Substitutions in a nanobody directed at a Dot/Icm substrate

The target was a bacterial substrate of the Dot/Icm secretion system, or possibly one domain of it. The site lay near the C-terminal end of this chain, on two helices and their connecting loop.

Target sequence: MTYIEYFKLQAKNLFKDYKTKTPYLDEVINDYLYEYQPQYFDIEQIILSYDIDEDNFSLMKAQHIIALIVGFHKWADLLKASEFELELAKLLIDNYDKVYVEDWEMYIAGVERDNSISIDPQSKLEIFKQVFLGIES

Starting nanobody sequence: QLQLVESGGGLVQAGGSMRLSCAASGSVSFILTGWHRQAPGKQRELVAAIIATQTNYDDSVKGRFTISRDNTKNTVYLQMNSLKVEDTAVYYCARQDLFDPDRRYWGQGTQVTVSS

Backbone model:
Amino acid sequence: MTYIEYFKLQAKNLFKDYKTKTPYLDEVINDYLYEYQPQYFDIEQIILSYDIDEDNFSLMKAQHIIALIVGFHKWADLLKASEFELELAKLLIDNYDKVYVEDWEMYIAGVERDNSISIDPQSKLEIFKQVFLGIES
Amino acid sequence: QLQLVESGGGLVQAGGSMRLSCAASGSVSFILTGWHRQAPGKQRELVAAIIATQTNYDDSVKGRFTISRDNTKNTVYLQMNSLKVEDTAVYYCARQDLFDPDRRYWGQGTQVTVSS
């Protein structure tokens, strides 16, 4: 499976979770809310975190959200990303139990900001592997 | 914990050259290492930094100073050429903390004095 195929699958799975949407009447507010039976994602947390319009969500919007979650501004940027950037994005998701994404992002942003350095994607991938995962020889 | 030991400082005439060393107790390849300096009565300032293949220099030292790394010795160097009296300072090496972007680990520093 290529990295692009992997992220397309994640978008499809996020959209599958969204399609489990079922309305229910909330007696406190006397209005309808939605509940979900997701298989792949914490869809309710994602809806909240990204201020998603639950009445207007599509596969294309799911692709956009996946792009945001893995550090891109939009899906088109993910499709044009280097193999190094895509590999890093996948490693960050796959290793969330070892390295928090926020800690990685704070480290790189701090290094670049405080030292006026721009780190290329290949170097970022190697830094993550060797320093944060400890998997380089 | 991480230890950084600077060496190579001393007295040198203006126009001369000097190489500083920063020996680390661990790998230097993919963790940021920076050289800073502090002249009497001034704030500590970044001079040069290196991580992976990326480097940066303060404008006042571009073309005169070169930062480099020897991974087999876990050592970062600062080659200083065409030294000026204004380069007189205590030079410190520092390394970025992995989890706190506002924390650095500092060596004890080495004095560089440039005489006219």

The target's first helix carried Y107, V111, D114 and N115, the loop included I117 through D120, and the second helix carried Q122, S123, E126, I127, Q130 and V131. Numbering is sequential along each chain and follows no antibody scheme. All structures and binding outcomes here were predicted by a model, and none was measured.

Step 1. The starting nanobody, as the current lead, received Q54K in CDR2 and Q96F in CDR3. Q54 had rested on target I117 and I119 and hydrogen-bonded to D120, while Q96 had touched target V111. The pair was predicted to be harmful and was dropped. The model could not place the variant reliably. Both substitutions removed an amide able to donate and accept hydrogen bonds, but neither could be blamed individually.

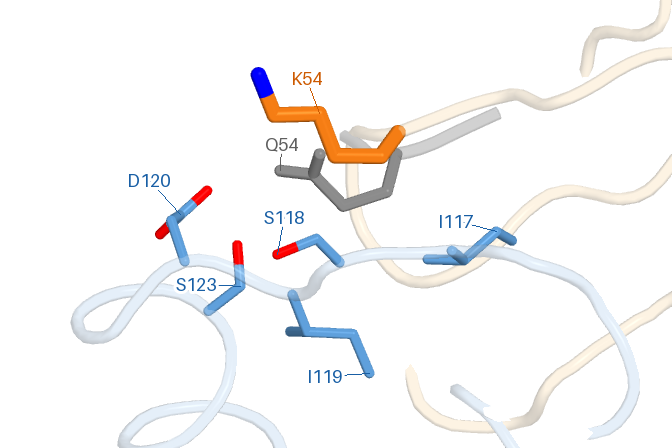
Q54K is overlaid on the earlier pose, with the old side chain gray, the new one orange, and target I117, S118, I119, D120 and S123 blue. The close-ups each come from a single predicted structure, whose polar contacts are dashed; the text counts only contacts that most of the models share.

Step 2. L32F in CDR1 was combined with T53S in CDR2. L32 had lain against target V111 and N115, and T53 had only grazed target D120 and S123. By the model, this variant was far more likely to bind, and it became the current lead. In a shifted pose, F32 met target V111 and I127, while S53 made backbone hydrogen bonds to target S123 and E126 and a further bond to E126. Binder I31 and A52 reached target I127, and binder I51 bonded to target S123, although binder F30 left the second helix. Either the larger hydrophobic ring or the new hydrogen bonds could have explained the gain, and this step alone did not separate them.

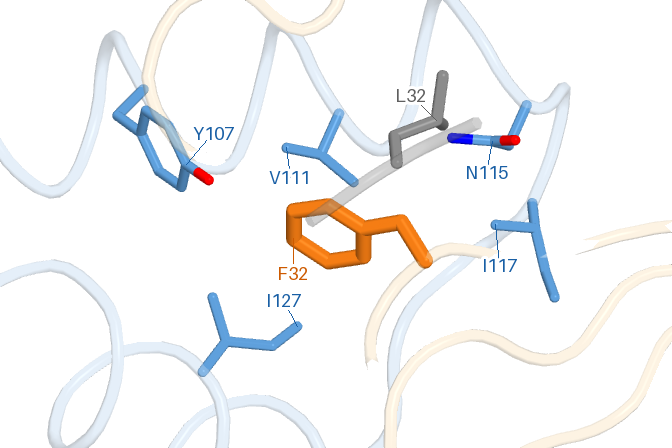
L32F is shown with target Y107, V111, N115, I117 and I127.

Step 3. A52G removed the methyl group from a CDR2 residue that had nestled against target S123, E126 and I127. The substitution was predicted to be harmless but offered no gain, so the lead stayed. G52 only skimmed target S123 and E126, suggesting that the methyl's packing had contributed little.

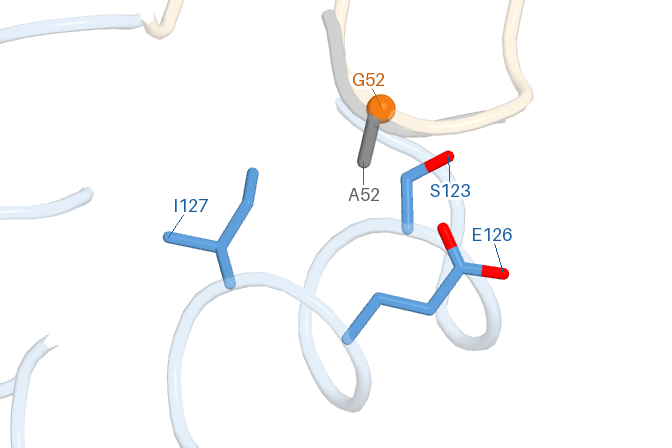
A52G is shown beside target S123, E126 and I127.

Step 4. S53G and N56D were made together in CDR2. S53 had hydrogen-bonded to target S123 and E126, and N56 had touched target I117. Predicted binding was about the same, and neither was kept. Both new residues made only faint contact, and binder I51 lost its backbone bond to target S123. These interactions appeared dispensable, unless one substitution had offset the other.

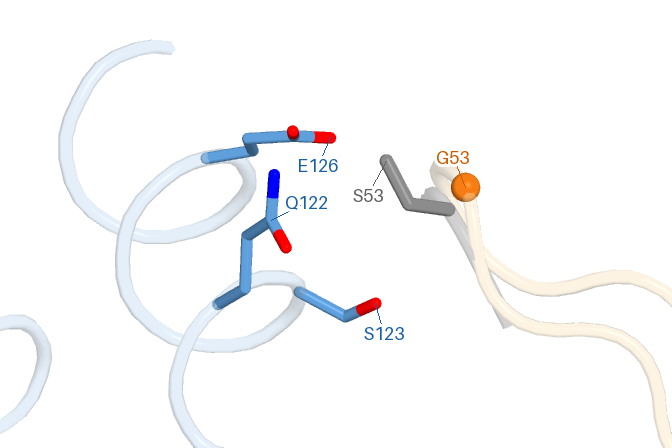
S53G appears with target Q122, S123 and E126.

Step 5. In CDR3, P101W replaced a proline that had leaned on target V111. The model found the variant about as likely to bind as the current lead, which was retained. W101 spread over target Y107, G110 and D114, while binder I51 and S53 lost their backbone bonds to target S123. Added contact on one helix may have been balanced by losses on the other.

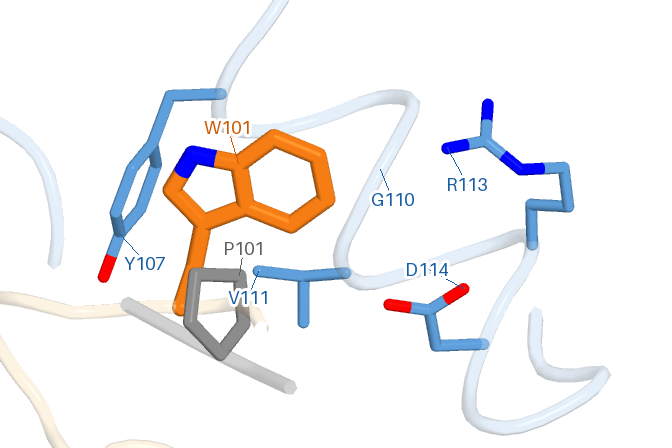
P101W is drawn with target Y107, G110, V111, R113 and D114.

Step 6. Q54Y changed a CDR2 glutamine that had hydrogen-bonded to the target backbone at S118 and D120, contacted I119 and D120, and made a backbone bond to S123. The predicted effect was neutral, and the lead kept Q54. The pose moved, setting Y54 against target I119, S123 and I127 and bringing binder A52 and S53 to target Q130. Aromatic packing apparently made up for the lost bonds to the loop.

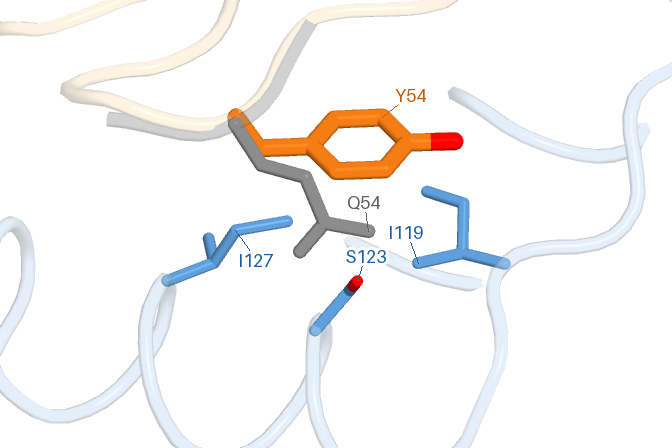
Q54Y is shown near target I119, S123 and I127, with the old binder overlaid on the new pose.

Step 7. A52F put a large ring where the CDR2 alanine had touched target S123, E126 and I127. It was predicted to be neither helpful nor harmful and was set aside. F52 lay along target E126, I127 and Q130, while binder S53 and Q54 lost backbone bonds to target S123. With glycine and phenylalanine both tolerated, size seemed to matter little here.

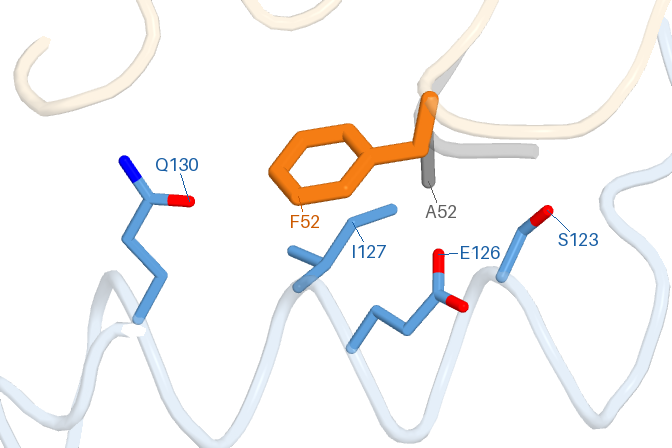
A52F appears alongside target S123, E126, I127 and Q130.

Step 8. I31V shortened a CDR1 side chain that had contacted target I127 and Q130. The model predicted this to be helpful, and the variant became the current lead, carrying V31, F32 and S53. V31 touched target V111 and I127, one on each helix. The smaller branched side chain probably fitted better between these hydrophobic residues.

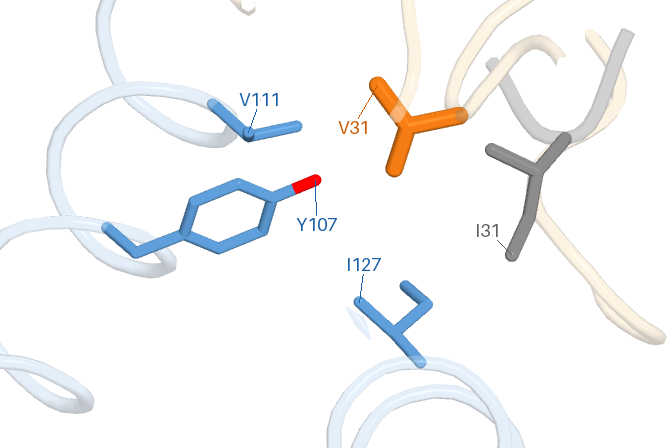
I31V is shown with target Y107, V111 and I127, with the old binder superposed on the new pose.

Step 9. S53T restored the original CDR2 threonine where serine had bonded to target S123 and E126. Predicted binding hardly moved, and serine stayed. T53 directed its hydrogen bonds to target S123 alone, and binder A52 lost touch with target E126. The neutral reversal pointed to L32F as the main source of the gain in step 2, although V31 was now present too.

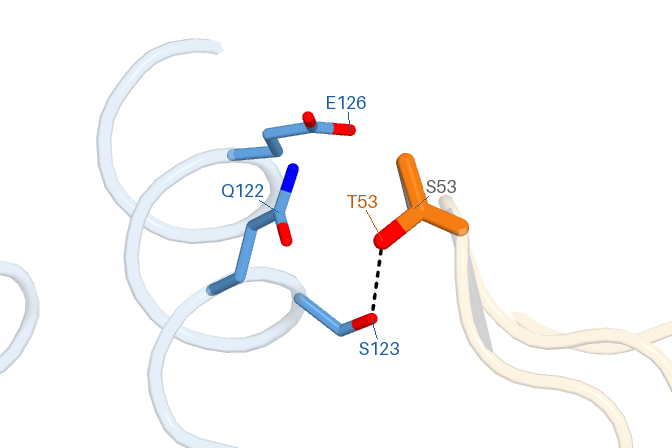
S53T is drawn beside target Q122, S123 and E126.

Step 10. S53V was paired with F99L in CDR3. S53 had bonded to target S123 and E126, and F99 had rested on target V131. Together they were predicted to be harmless, without displacing the lead. V53 lay against target Q122 and S123 and kept the backbone bond to S123, while L99 still met target V131. Backbone bonding needs no hydroxyl, and leucine preserves a hydrophobic surface, which may explain the tolerance.

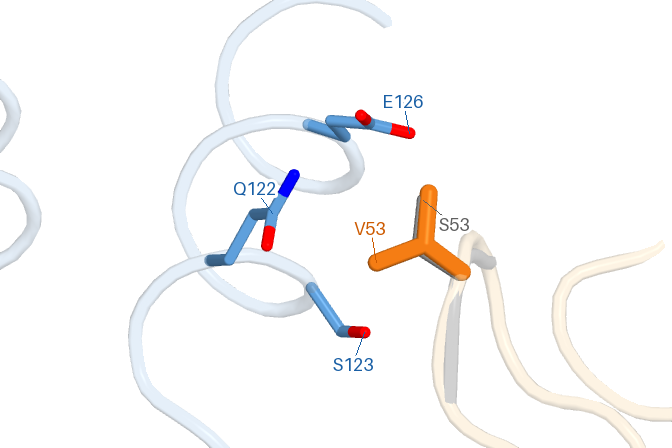
S53V is shown next to target Q122, S123 and E126.

Step 11. I51V in CDR2 accompanied F99R in CDR3. I51 had covered target I117 and I119 and made a backbone bond to S123, while F99 had touched target V131. By the model, binding was about equally likely, and the lead stood. V51 retained the isoleucine's contacts, R99 hydrogen-bonded to the backbone of target Q130 and V131, and binder F32 gained contact with target I117. Near the helix end, polar bonds seemed able to replace hydrophobic contact.

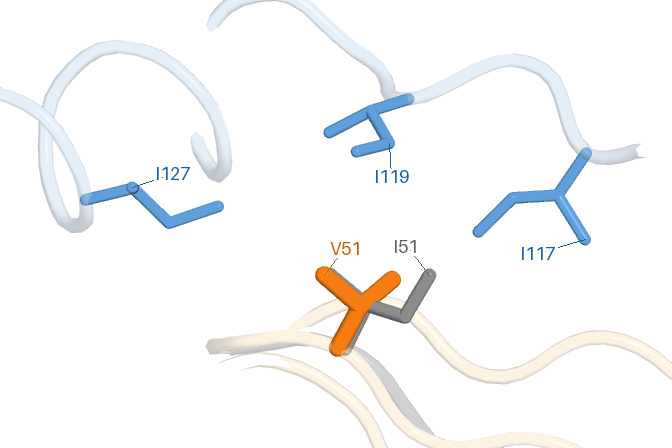
I51V appears with target I117, I119 and I127.

Step 12. F32Q exchanged the CDR1 ring, which in the current lead lay against target N115, for a flexible amide. The substitution was predicted to be very harmful and was discarded. No dependable pose emerged, so contacts could not explain the loss, but a polar side chain may have been a poor replacement for a broad nonpolar face.

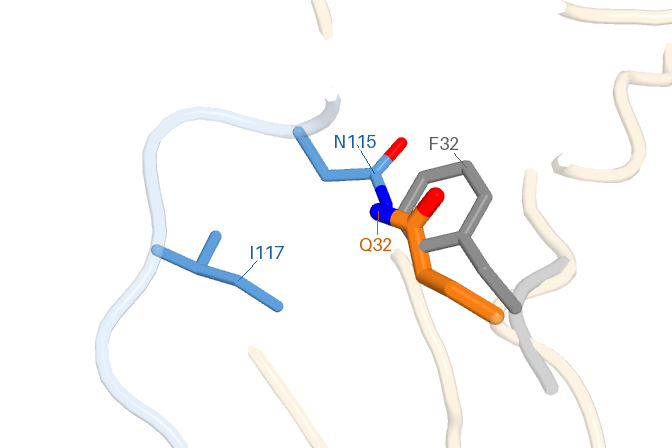
F32Q is overlaid on the earlier pose beside target N115 and I117.

Step 13. V31M introduced a longer, unbranched side chain where the CDR1 valine had spanned target V111 and I127. The variant was less likely to bind, by the model, so valine remained. M31 touched only target V111, and binder Q96 lost a hydrogen bond to target D114. Since isoleucine had also fared worse than valine, the space probably suited a compact residue.

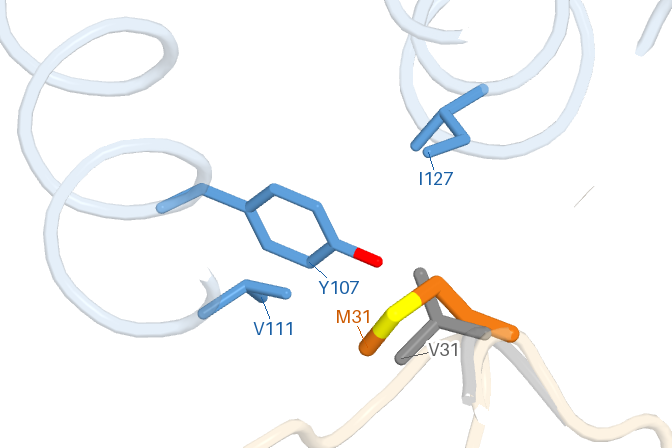
V31M is drawn with target Y107, V111 and I127.

Step 14. A52R in CDR2 was combined with L98W in CDR3. A52 had contacted target S123, E126 and I127, while L98 had touched target Q130 and V131 and made a backbone bond to Y107. The model judged binding far less likely, and both were dropped. R52 bonded to target S123 and touched E126, and W98 met target Y107, I108, V111, I127, V131 and F132. Despite other new packing, binder V31 lost target V111, and binder I51 lost target I119 and S123. The bulky indole may have displaced better-fitting residues, though arginine could have shared the blame.

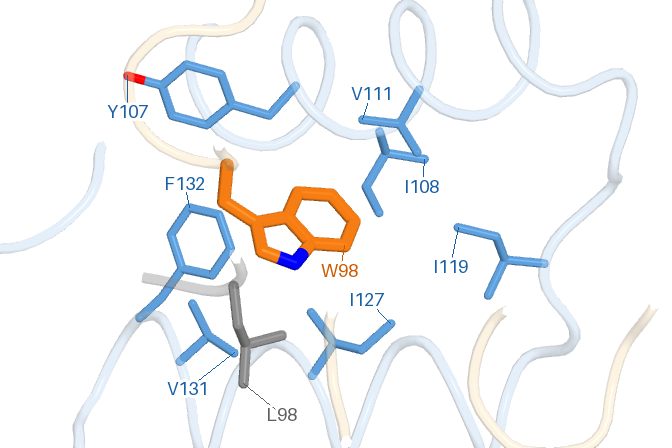
L98W is shown among target Y107, I108, V111, I119, I127, V131 and F132, with the old binder overlaid on the new pose.

Step 15. F32H placed an imidazole where the CDR1 phenylalanine had met target N115. The predicted harm was large, and the lead was unchanged. H32 hydrogen-bonded to target Y107 and touched V111, but this apparently did not compensate for a smaller, more polar ring that is costlier to remove from water.

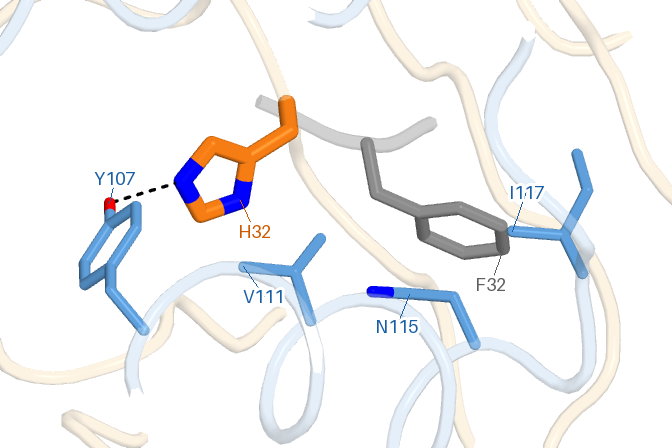
F32H appears with target Y107, V111, N115 and I117.

Step 16. F32S replaced the same ring, beside target N115, with a short hydroxyl-bearing side chain. Binding became far less likely, by the model, and F32 was retained. The variant could not be positioned with confidence, leaving no contacts to interpret. As with glutamine and histidine, lost hydrophobic surface was a plausible cause.

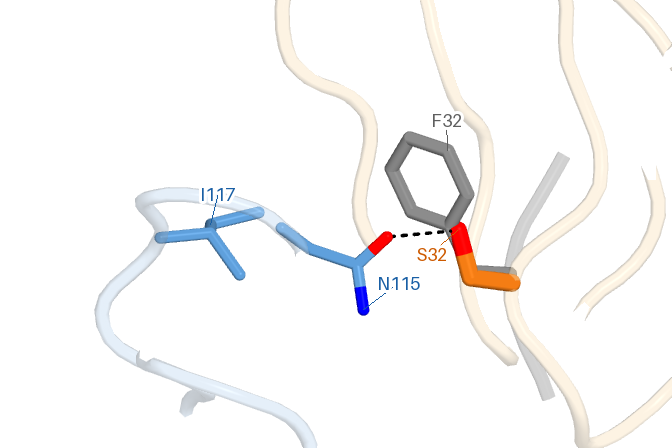
F32S is superposed on the earlier pose near target N115 and I117.

Step 17. F32Y in CDR1 was made with A52Q in CDR2. F32 had rested on target N115, and A52 on target S123, E126 and I127. The pair was predicted to be harmless but no improvement, and was not adopted. Both residues kept those contacts, and Q52 added a hydrogen bond to target Q130. Tyrosine probably served because it preserved the six-membered aromatic ring.

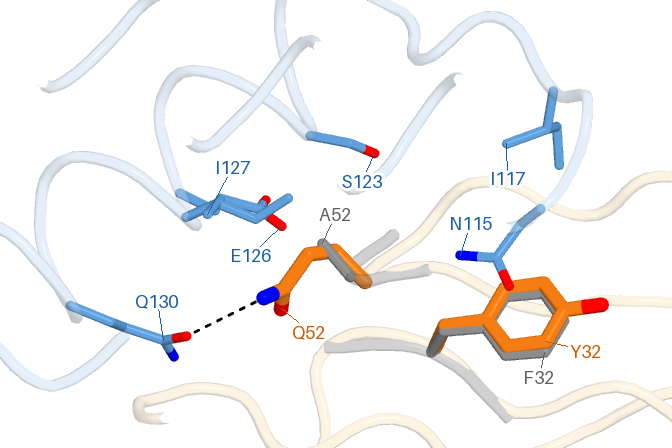
A52Q and F32Y are shown with target N115, I117, S123, E126, I127 and Q130.

The best design was therefore the lead from step 8, carrying I31V, L32F and T53S. The model placed it confidently and found it far more likely to bind than the starting nanobody.

Final nanobody sequence: QLQLVESGGGLVQAGGSMRLSCAASGSVSFVFTGWHRQAPGKQRELVAAIIASQTNYDDSVKGRFTISRDNTKNTVYLQMNSLKVEDTAVYYCARQDLFDPDRRYWGQGTQVTVSS

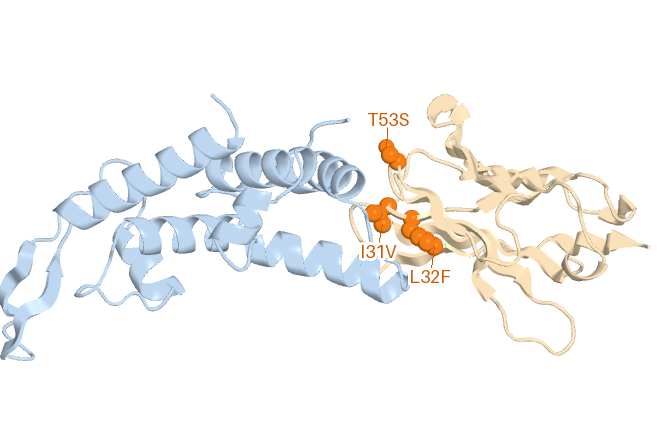
The final complex is shown with the target pale blue, the binder pale orange, and the side chains that differ from the start as orange spheres.

For this target, the predictions most clearly favored two neighboring CDR1 residues: a compact valine at binder position 31, bridging target V111 and I127, and a large aromatic at position 32, against target N115. Phenylalanine served at 32, as did tyrosine in a paired substitution, while leucine appeared less suitable. Around them, binder I51 and Q54 covered the target loop, CDR2 hydrogen-bonded to target S123 and E126, and binder L98 and F99 met target V131. Binder Q96 supplied polar bonds to target D114 and N115.

The predictions allowed considerable variety at binder positions 52, 53 and 99, and accepted valine at 51, tyrosine at 54 and tryptophan at 101, all without gain. They argued against glutamine, histidine or serine at 32, longer side chains at 31, and the pairs Q54K with Q96F and A52R with L98W. Overall, the model favored a close hydrophobic fit in CDR1 over added bulk or extra hydrogen bonds elsewhere.